# Designing a minibinder for citrate lyase acyl carrier protein

The target is bacterial citrate lyase acyl carrier protein: MEILNNAIAGTLESSDAQVQVFPQKGELNIHVESSVMNQYGRQIKLTAENTLKQLGVTEGKLIIIDKGALECTLKARIECAVFRSCGQSETNIPWEVL

The starting binder is: NRPVKKIKKAIKFLIKMLKKSNIKQAKKAIKFLRKQKVSKKVKKQKKLVSKMFLIVDLLFAPKLSKSKTRKLIKEFEKVAKKAIKAN

Backbone model:
């Protein structure tokens, strides 16, 4: 999948994360801000990297603002933002890969 | 297993509210589920719960067609039933 447009998913509420995605050529850039940055920043970034790898995303910029989201929540927000950013049908979701 | 029972009840309630198009109650149920820790011993359940959250995010999109809504609700039921059974 390819990030073709700006998109956003999630909220800034407690136990949630907001994920913004932006088109960017040549590299994949992930910026994380977290209320628990010292404790979980590495894990948040790893979750984002693994999720993008599973989606086949190799280029783009992500801005993640985490308010204590569980891994399942963060993964879903990233996936939703990527699906919203892609120029393809949202109904052709690869459920088996996710 | 009181936490698992609460999660199952919330999932069943969420399915019911989505089918009724009760957005307010559906949002309350999903917010509760986002706060629930999933057992580390059940990796399949983690994956299914994450899929449920994704489907709900997609259902809350503006200008979603009736056809796309129906397809997403069917997929949610499939995934949610598997998540309930995975216990």
């Amino acid at each position: 999948m390819e990030i073709l447009n700006n998109a956003i998913a999630g909220t800034l509420e407690s136990s949630d994360a907001q994920v913004q995605v932006f088109p960017q050529k040549g590299e994949l850039n992930i910026h994380v801000e977290s209320s628990v940055m010292n404790q979980y920043g590495r894990q948040i970034k790893l979750t984002a990297e693994n999720t993008l790898k599973q989606l086949g995303v190799t280029e783009g910029k992500l801005i993640i603002i985490d308010k204590g989201a569980l891994e399942c929540t963060l993964k879903a927000r990233i996936e939703c933002a990527v699906f919203r950013s892609c120029g393809q049908s949202e109904t052709n979701i690869p459920w088996e890969v996710l | 297993n009181r936490p698992v029972k609460k999660i199952k009840k919330a999932i069943k309630f969420l399915i019911k509210m989505l089918k009724k198009s009760n957005i307010k109650q559906a949002k309350k149920a999903i917010k509760f589920l986002r706060k629930q820790k999933v057992s580390k011993k059940v990796k399949k359940q983690k994956k299914l719960v994450s899929k449920m959250f994704l489907i709900v995010d997609l259902l809350f999109a503006p200008k979603l067609s009736k056809s796309k809504t129906r397809k997403l609700i069917k997929e949610f039921e499939k995934v949610a039933k598997k998540a309930i059974k995975a216990n």

All structures and binding outcomes here are computed rather than measured.

## Candidate 1

What do K37L, in a binder loop, and L54N, in helix 3, do to the starting design?

Predicted affinity falls sharply, and the binder cannot be placed reliably. Its Leu54 rests against target Glu79, Cys80 and Phe83, whereas Lys37 only grazes target Leu70. Putting polar asparagine on a largely hydrophobic patch is the likelier cause, though neither mutation is tested alone.

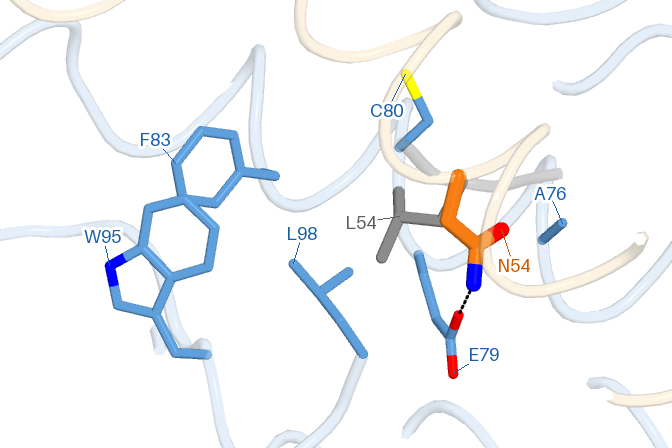
L54N (old side chain gray, new orange) with target Ala76, Glu79, Cys80, Phe83, Trp95 and Leu98 (blue). In every panel, a dashed line is a polar contact in that particular model; the text follows the consensus of the predictions, so the two can differ.

## Candidate 2

How does F53I, in helix 3, compare with the start?

It ranks better and becomes the reference, the design to build on and beat. Isoleucine keeps phenylalanine's contacts with target Cys72 and Thr73 and adds Ala76. The smaller side chain may let the helix seat more closely, since binder Arg34 and Asp57 gain salt bridges to target Asp16 and Arg84, respectively.

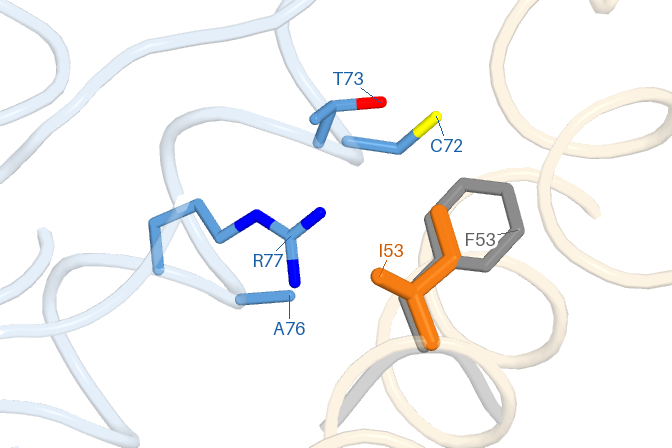
F53I with target Cys72, Thr73, Ala76 and Arg77.

## Candidate 3

What follows from V49L, one helical turn away?

Predicted affinity rises, and the mutation is kept. Valine hardly reaches target Cys72, while the longer leucine sits against it, probably burying more nonpolar surface. Binder Leu54 also gains contact with target Trp95.

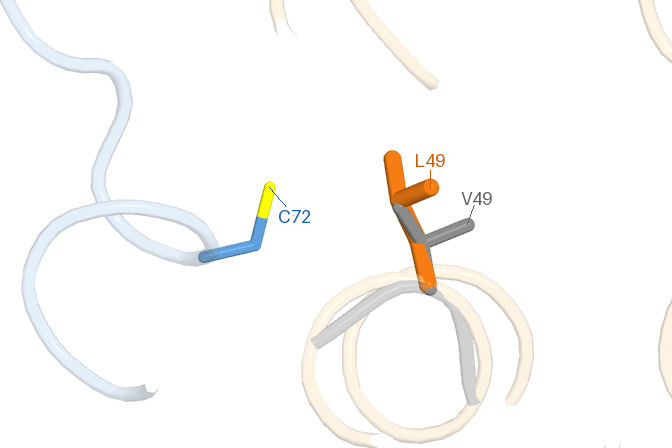
V49L with target Cys72.

## Candidate 4

How does the loop mutation K63Y fare?

It ranks about level, so the reference stays. Neither lysine nor tyrosine makes lasting contact with the target here.

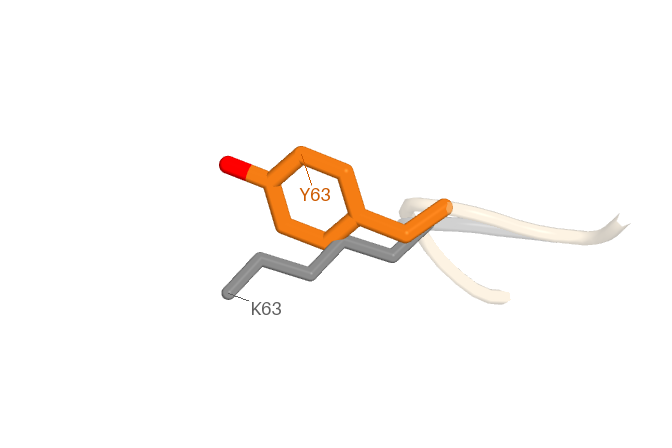
K63Y, with no target residue close enough to draw.

## Candidate 5

What happens when R34K in helix 2 joins K47R in helix 3?

The pair comes out far behind in the prediction. Binder Lys34 keeps the salt bridge to target Asp16 but loses Thr73, while Arg47 hydrogen-bonds to the target backbone at Glu96 and Leu98. The bridge from binder Lys46 to target Glu71 also disappears. Both swaps preserve charge, and this candidate cannot separate their effects.

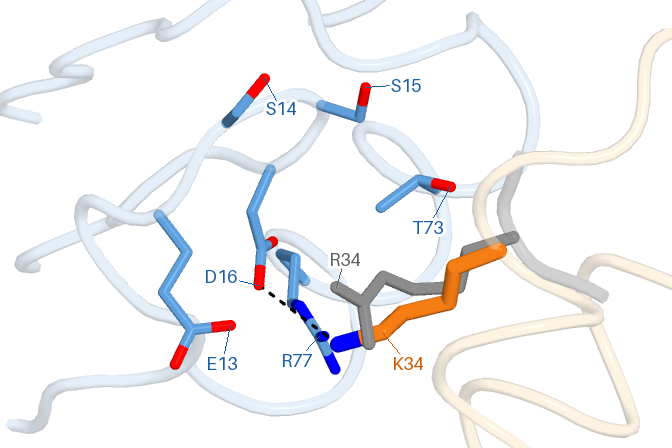
R34K with target Glu13, Ser14, Ser15, Asp16, Thr73 and Arg77.

## Candidate 6

What does K47R do alone?

Predicted affinity is essentially unchanged, and the mutation is dropped. Lysine skims target Lys75 and Leu98; arginine lies against Leu98 and hydrogen-bonds to its backbone. An added contact need not bring a net gain.

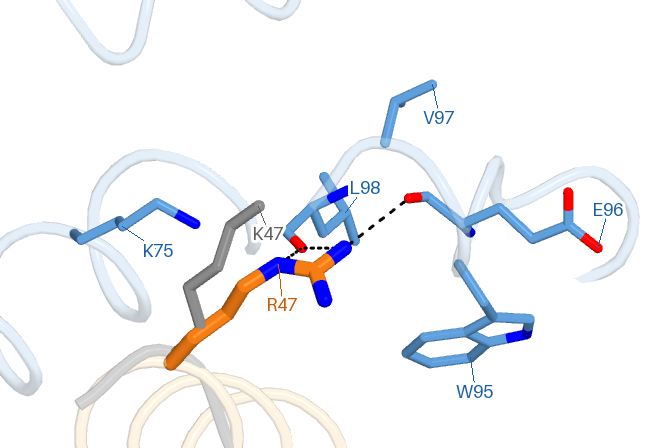
K47R with target Lys75, Trp95, Glu96, Val97 and Leu98.

## Candidate 7

Where does Q25E, in a binder loop, rank?

It roughly ties with the reference and is set aside. Neither side chain engages the target steadily, so the new negative charge has no evident partner.

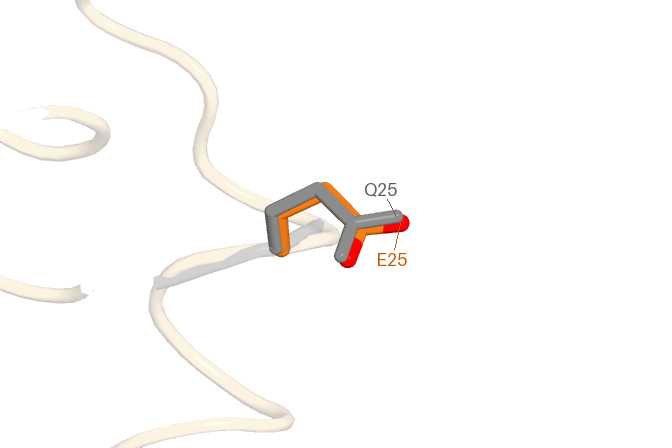
Q25E, with no target residue in drawing range.

## Candidate 8

What does R34K do alone?

It is strongly disfavored by the calculation, enough to account for candidate 5. Like arginine, lysine bridges to target Asp16, touches Thr73 and lies near the positive Arg77, so the contacts do not explain the drop. Arginine's broad guanidinium group may suit this site better.

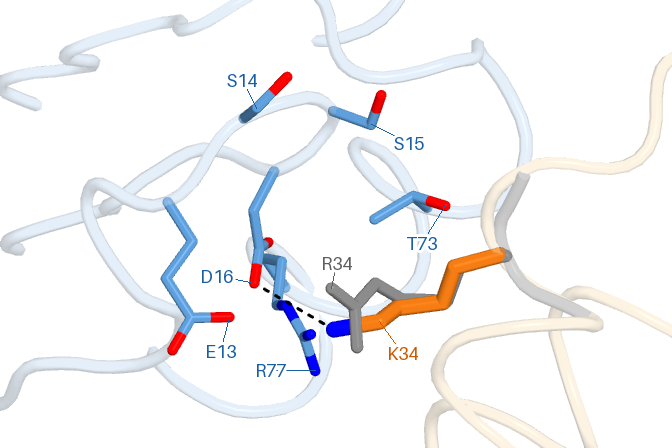
R34K with target Glu13, Ser14, Ser15, Asp16, Thr73 and Arg77.

## Candidate 9

How do the loop mutations K24P and K41N fare together?

They come out ahead in the prediction, and both carry forward. Neither position holds a target contact before or after. Elsewhere, binder Lys6 and Lys9 meet target Leu70, and binder Phe13 meets target Asp16, while Arg34 leaves target Asp16, Thr73 and the like-charged Arg77. The benefit seems indirect, perhaps through altered loop shape, and cannot be assigned to either mutation.

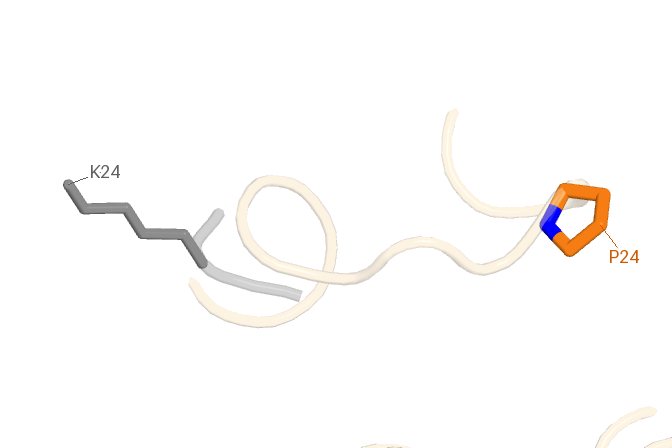
K24P, old binder overlaid on the new pose, with no target residue near enough to draw.

## Candidate 10

What does Q25E do on this new reference?

Again the ranking hardly moves, and glutamine stays. Binder position 25 still lacks a stable target contact with either residue.

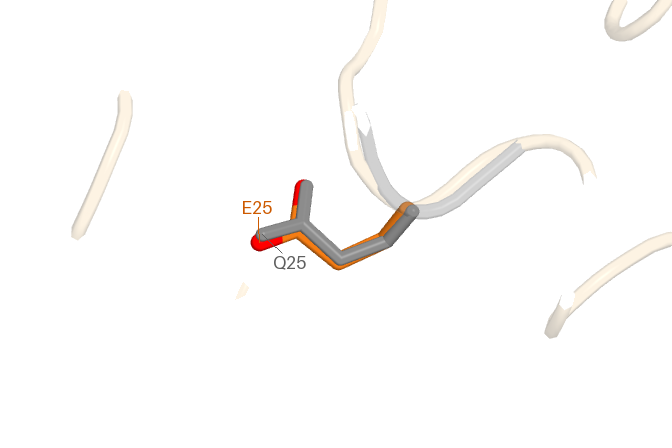
Q25E, with no target residue in drawing range.

## Candidate 11

What comes of K20T in helix 1 with F60Y in helix 3?

The candidate ranks far worse. Threonine forfeits Lys20's salt bridge to target Glu13, and tyrosine loses Phe60's faint touch on target Arg84. The contacts recently gained by binder Lys6, Lys9 and Phe13 vanish too. The lost charge pair is a plausible cause, but it is not isolated.

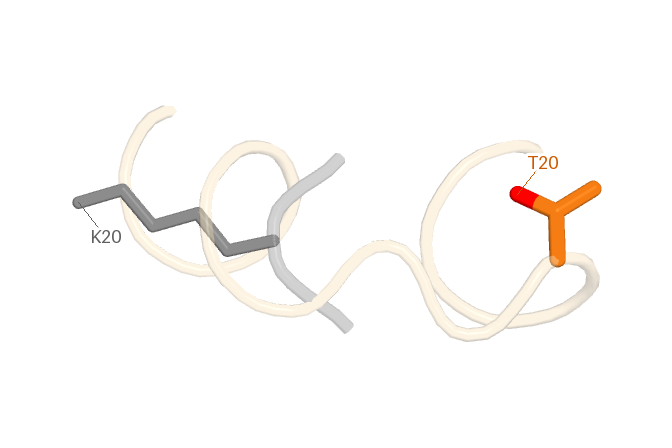
K20T, old binder overlaid on the new pose, with no target residue near enough to draw.

## Candidate 12

How does the calculation treat the loop mutations Q36L and K63Y together?

It favors them, making this the reference. Neither position contacts the target steadily, before or after, but the pose shifts: binder Lys6, Lys9 and Phe13 disengage, while Gln25 meets target Glu90 and Thr91 and hydrogen-bonds to the latter's backbone. This repositioning may explain the gain. K63Y was neutral on an earlier reference, which hints at Q36L or the combination without settling it.

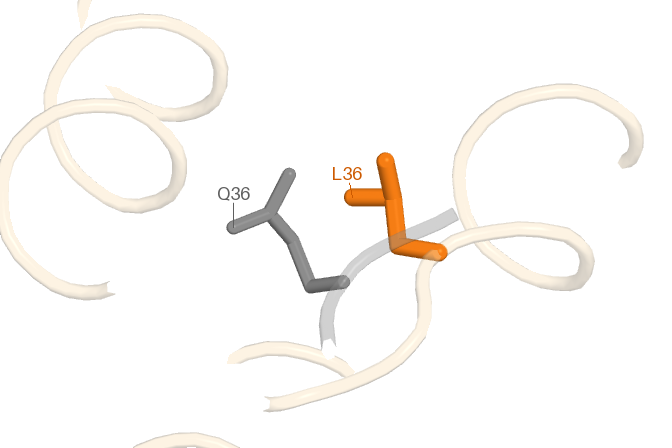
Q36L, old binder overlaid on the new pose, with no target residue near enough to draw.

## Candidate 13

What is the effect of K51A with D57E, both in helix 3?

Predicted affinity holds about steady, and neither is kept. Alanine gives up Lys51's contact with target Leu98. Glutamate preserves Asp57's salt bridges to target Arg77 and Arg84 and its contact with Cys80, suggesting that charge matters more than length here.

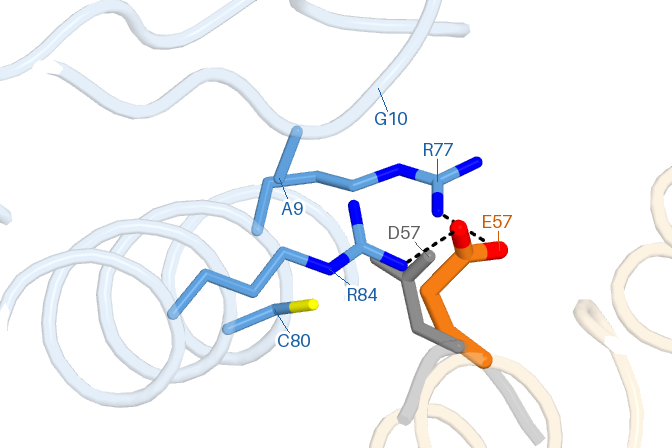
D57E with target Ala9, Gly10, Arg77, Cys80 and Arg84.

## Candidate 14

Where does L14F in helix 1 plus K51Y in helix 3 land?

It lands far behind in the prediction, with no dependable binding geometry. In the reference, Lys51 leans on target Leu98 and Leu14 has no persistent target contact. Bulky rings could crowd the interface or disturb the binder's fold, but the cause is unresolved.

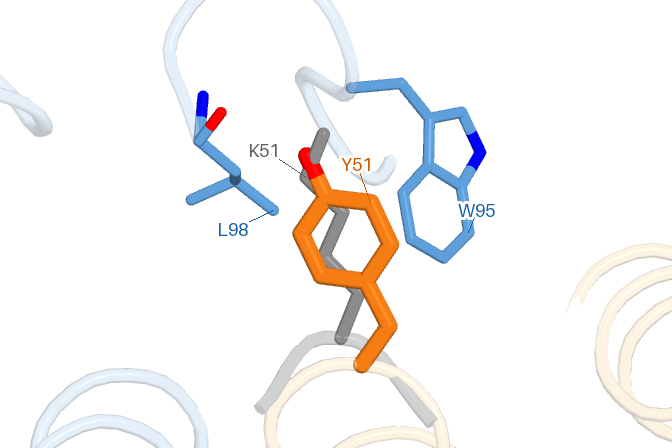
K51Y with target Trp95 and Leu98.

## Candidate 15

How does E77L, in the binder's helix 4, compare?

Predicted affinity falls steeply. Glutamate touches target Leu70 and Thr73 and hydrogen-bonds to Thr73. Leucine still touches Thr73 but cannot form that bond, so the site appears to need a polar partner. The salt bridge from binder Lys46 to target Glu71 is also lost.

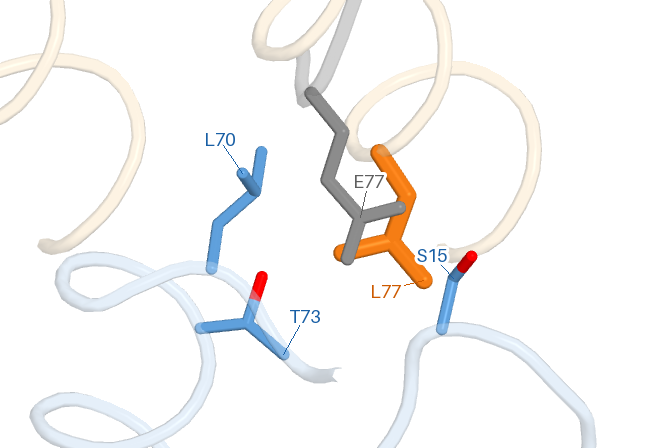
E77L with target Ser15, Leu70 and Thr73.

## Candidate 16

What results from S50F in helix 3 with P62N in a loop?

The calculation heavily disfavors the pair. Phenylalanine spreads across target Cys72, Lys75, Ala76 and Glu79 but sacrifices serine's hydrogen bond to the Cys72 backbone. Asparagine hydrogen-bonds to target Glu90, which proline only brushes. Crowding and the lost bond at binder position 50 may outweigh these additions, though losing proline's rigidity could also matter.

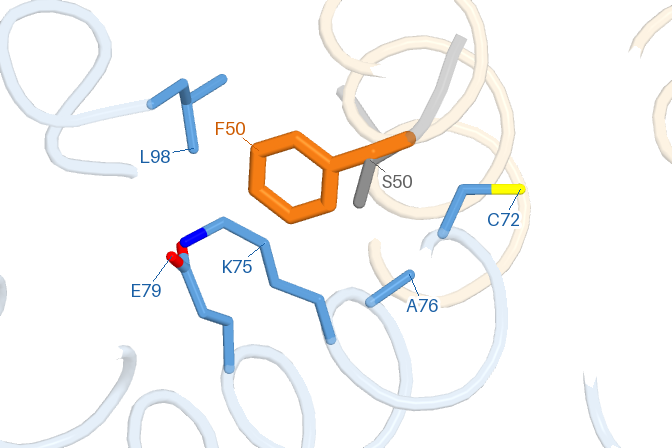
S50F with target Cys72, Lys75, Ala76, Glu79 and Leu98.

## What the predictions favor

Candidate 12 is the best overall, carrying K24P, Q36L, K41N, V49L, F53I and K63Y. It ranks far better than the start, with a confidently predicted interface.

Its sequence is: NRPVKKIKKAIKFLIKMLKKSNIPQAKKAIKFLRKLKVSKNVKKQKKLLSKMILIVDLLFAPYLSKSKTRKLIKEFEKVAKKAIKAN

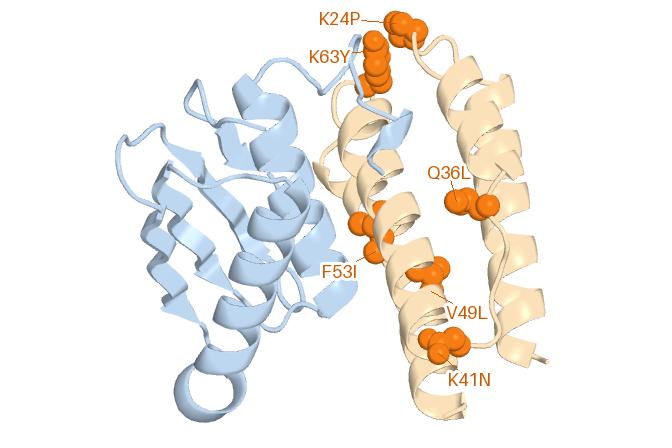
The final complex, target pale blue and binder pale orange, with side chains changed from the start as orange spheres.

The predictions favor a binder whose helix 3 lays aliphatic side chains along the target: Ile53 on Cys72 and Ala76, Leu54 and Leu58 around Cys80, and Ile55 on Trp95. Leucine is preferred to valine at binder position 49, although it is not among the final contacts.

Polar groups frame this core. The calculation favors a small hydrogen-bonding residue at binder position 50, an acid at 57 facing target Arg77 and Arg84, and a hydrogen-bond acceptor at 77 for target Thr73. Binder Lys46 and Arg70 pair with target Glu71 and Asp16. Loop mutations outside the interface can also help, apparently by changing which residues meet the target.

The results argue against lysine at binder position 34 while it faces target Asp16, and against leucine at 77. Less certainly, since these came in pairs, they discourage a polar residue at 54, aromatic bulk at 50 or 51, and removing the charge at 20.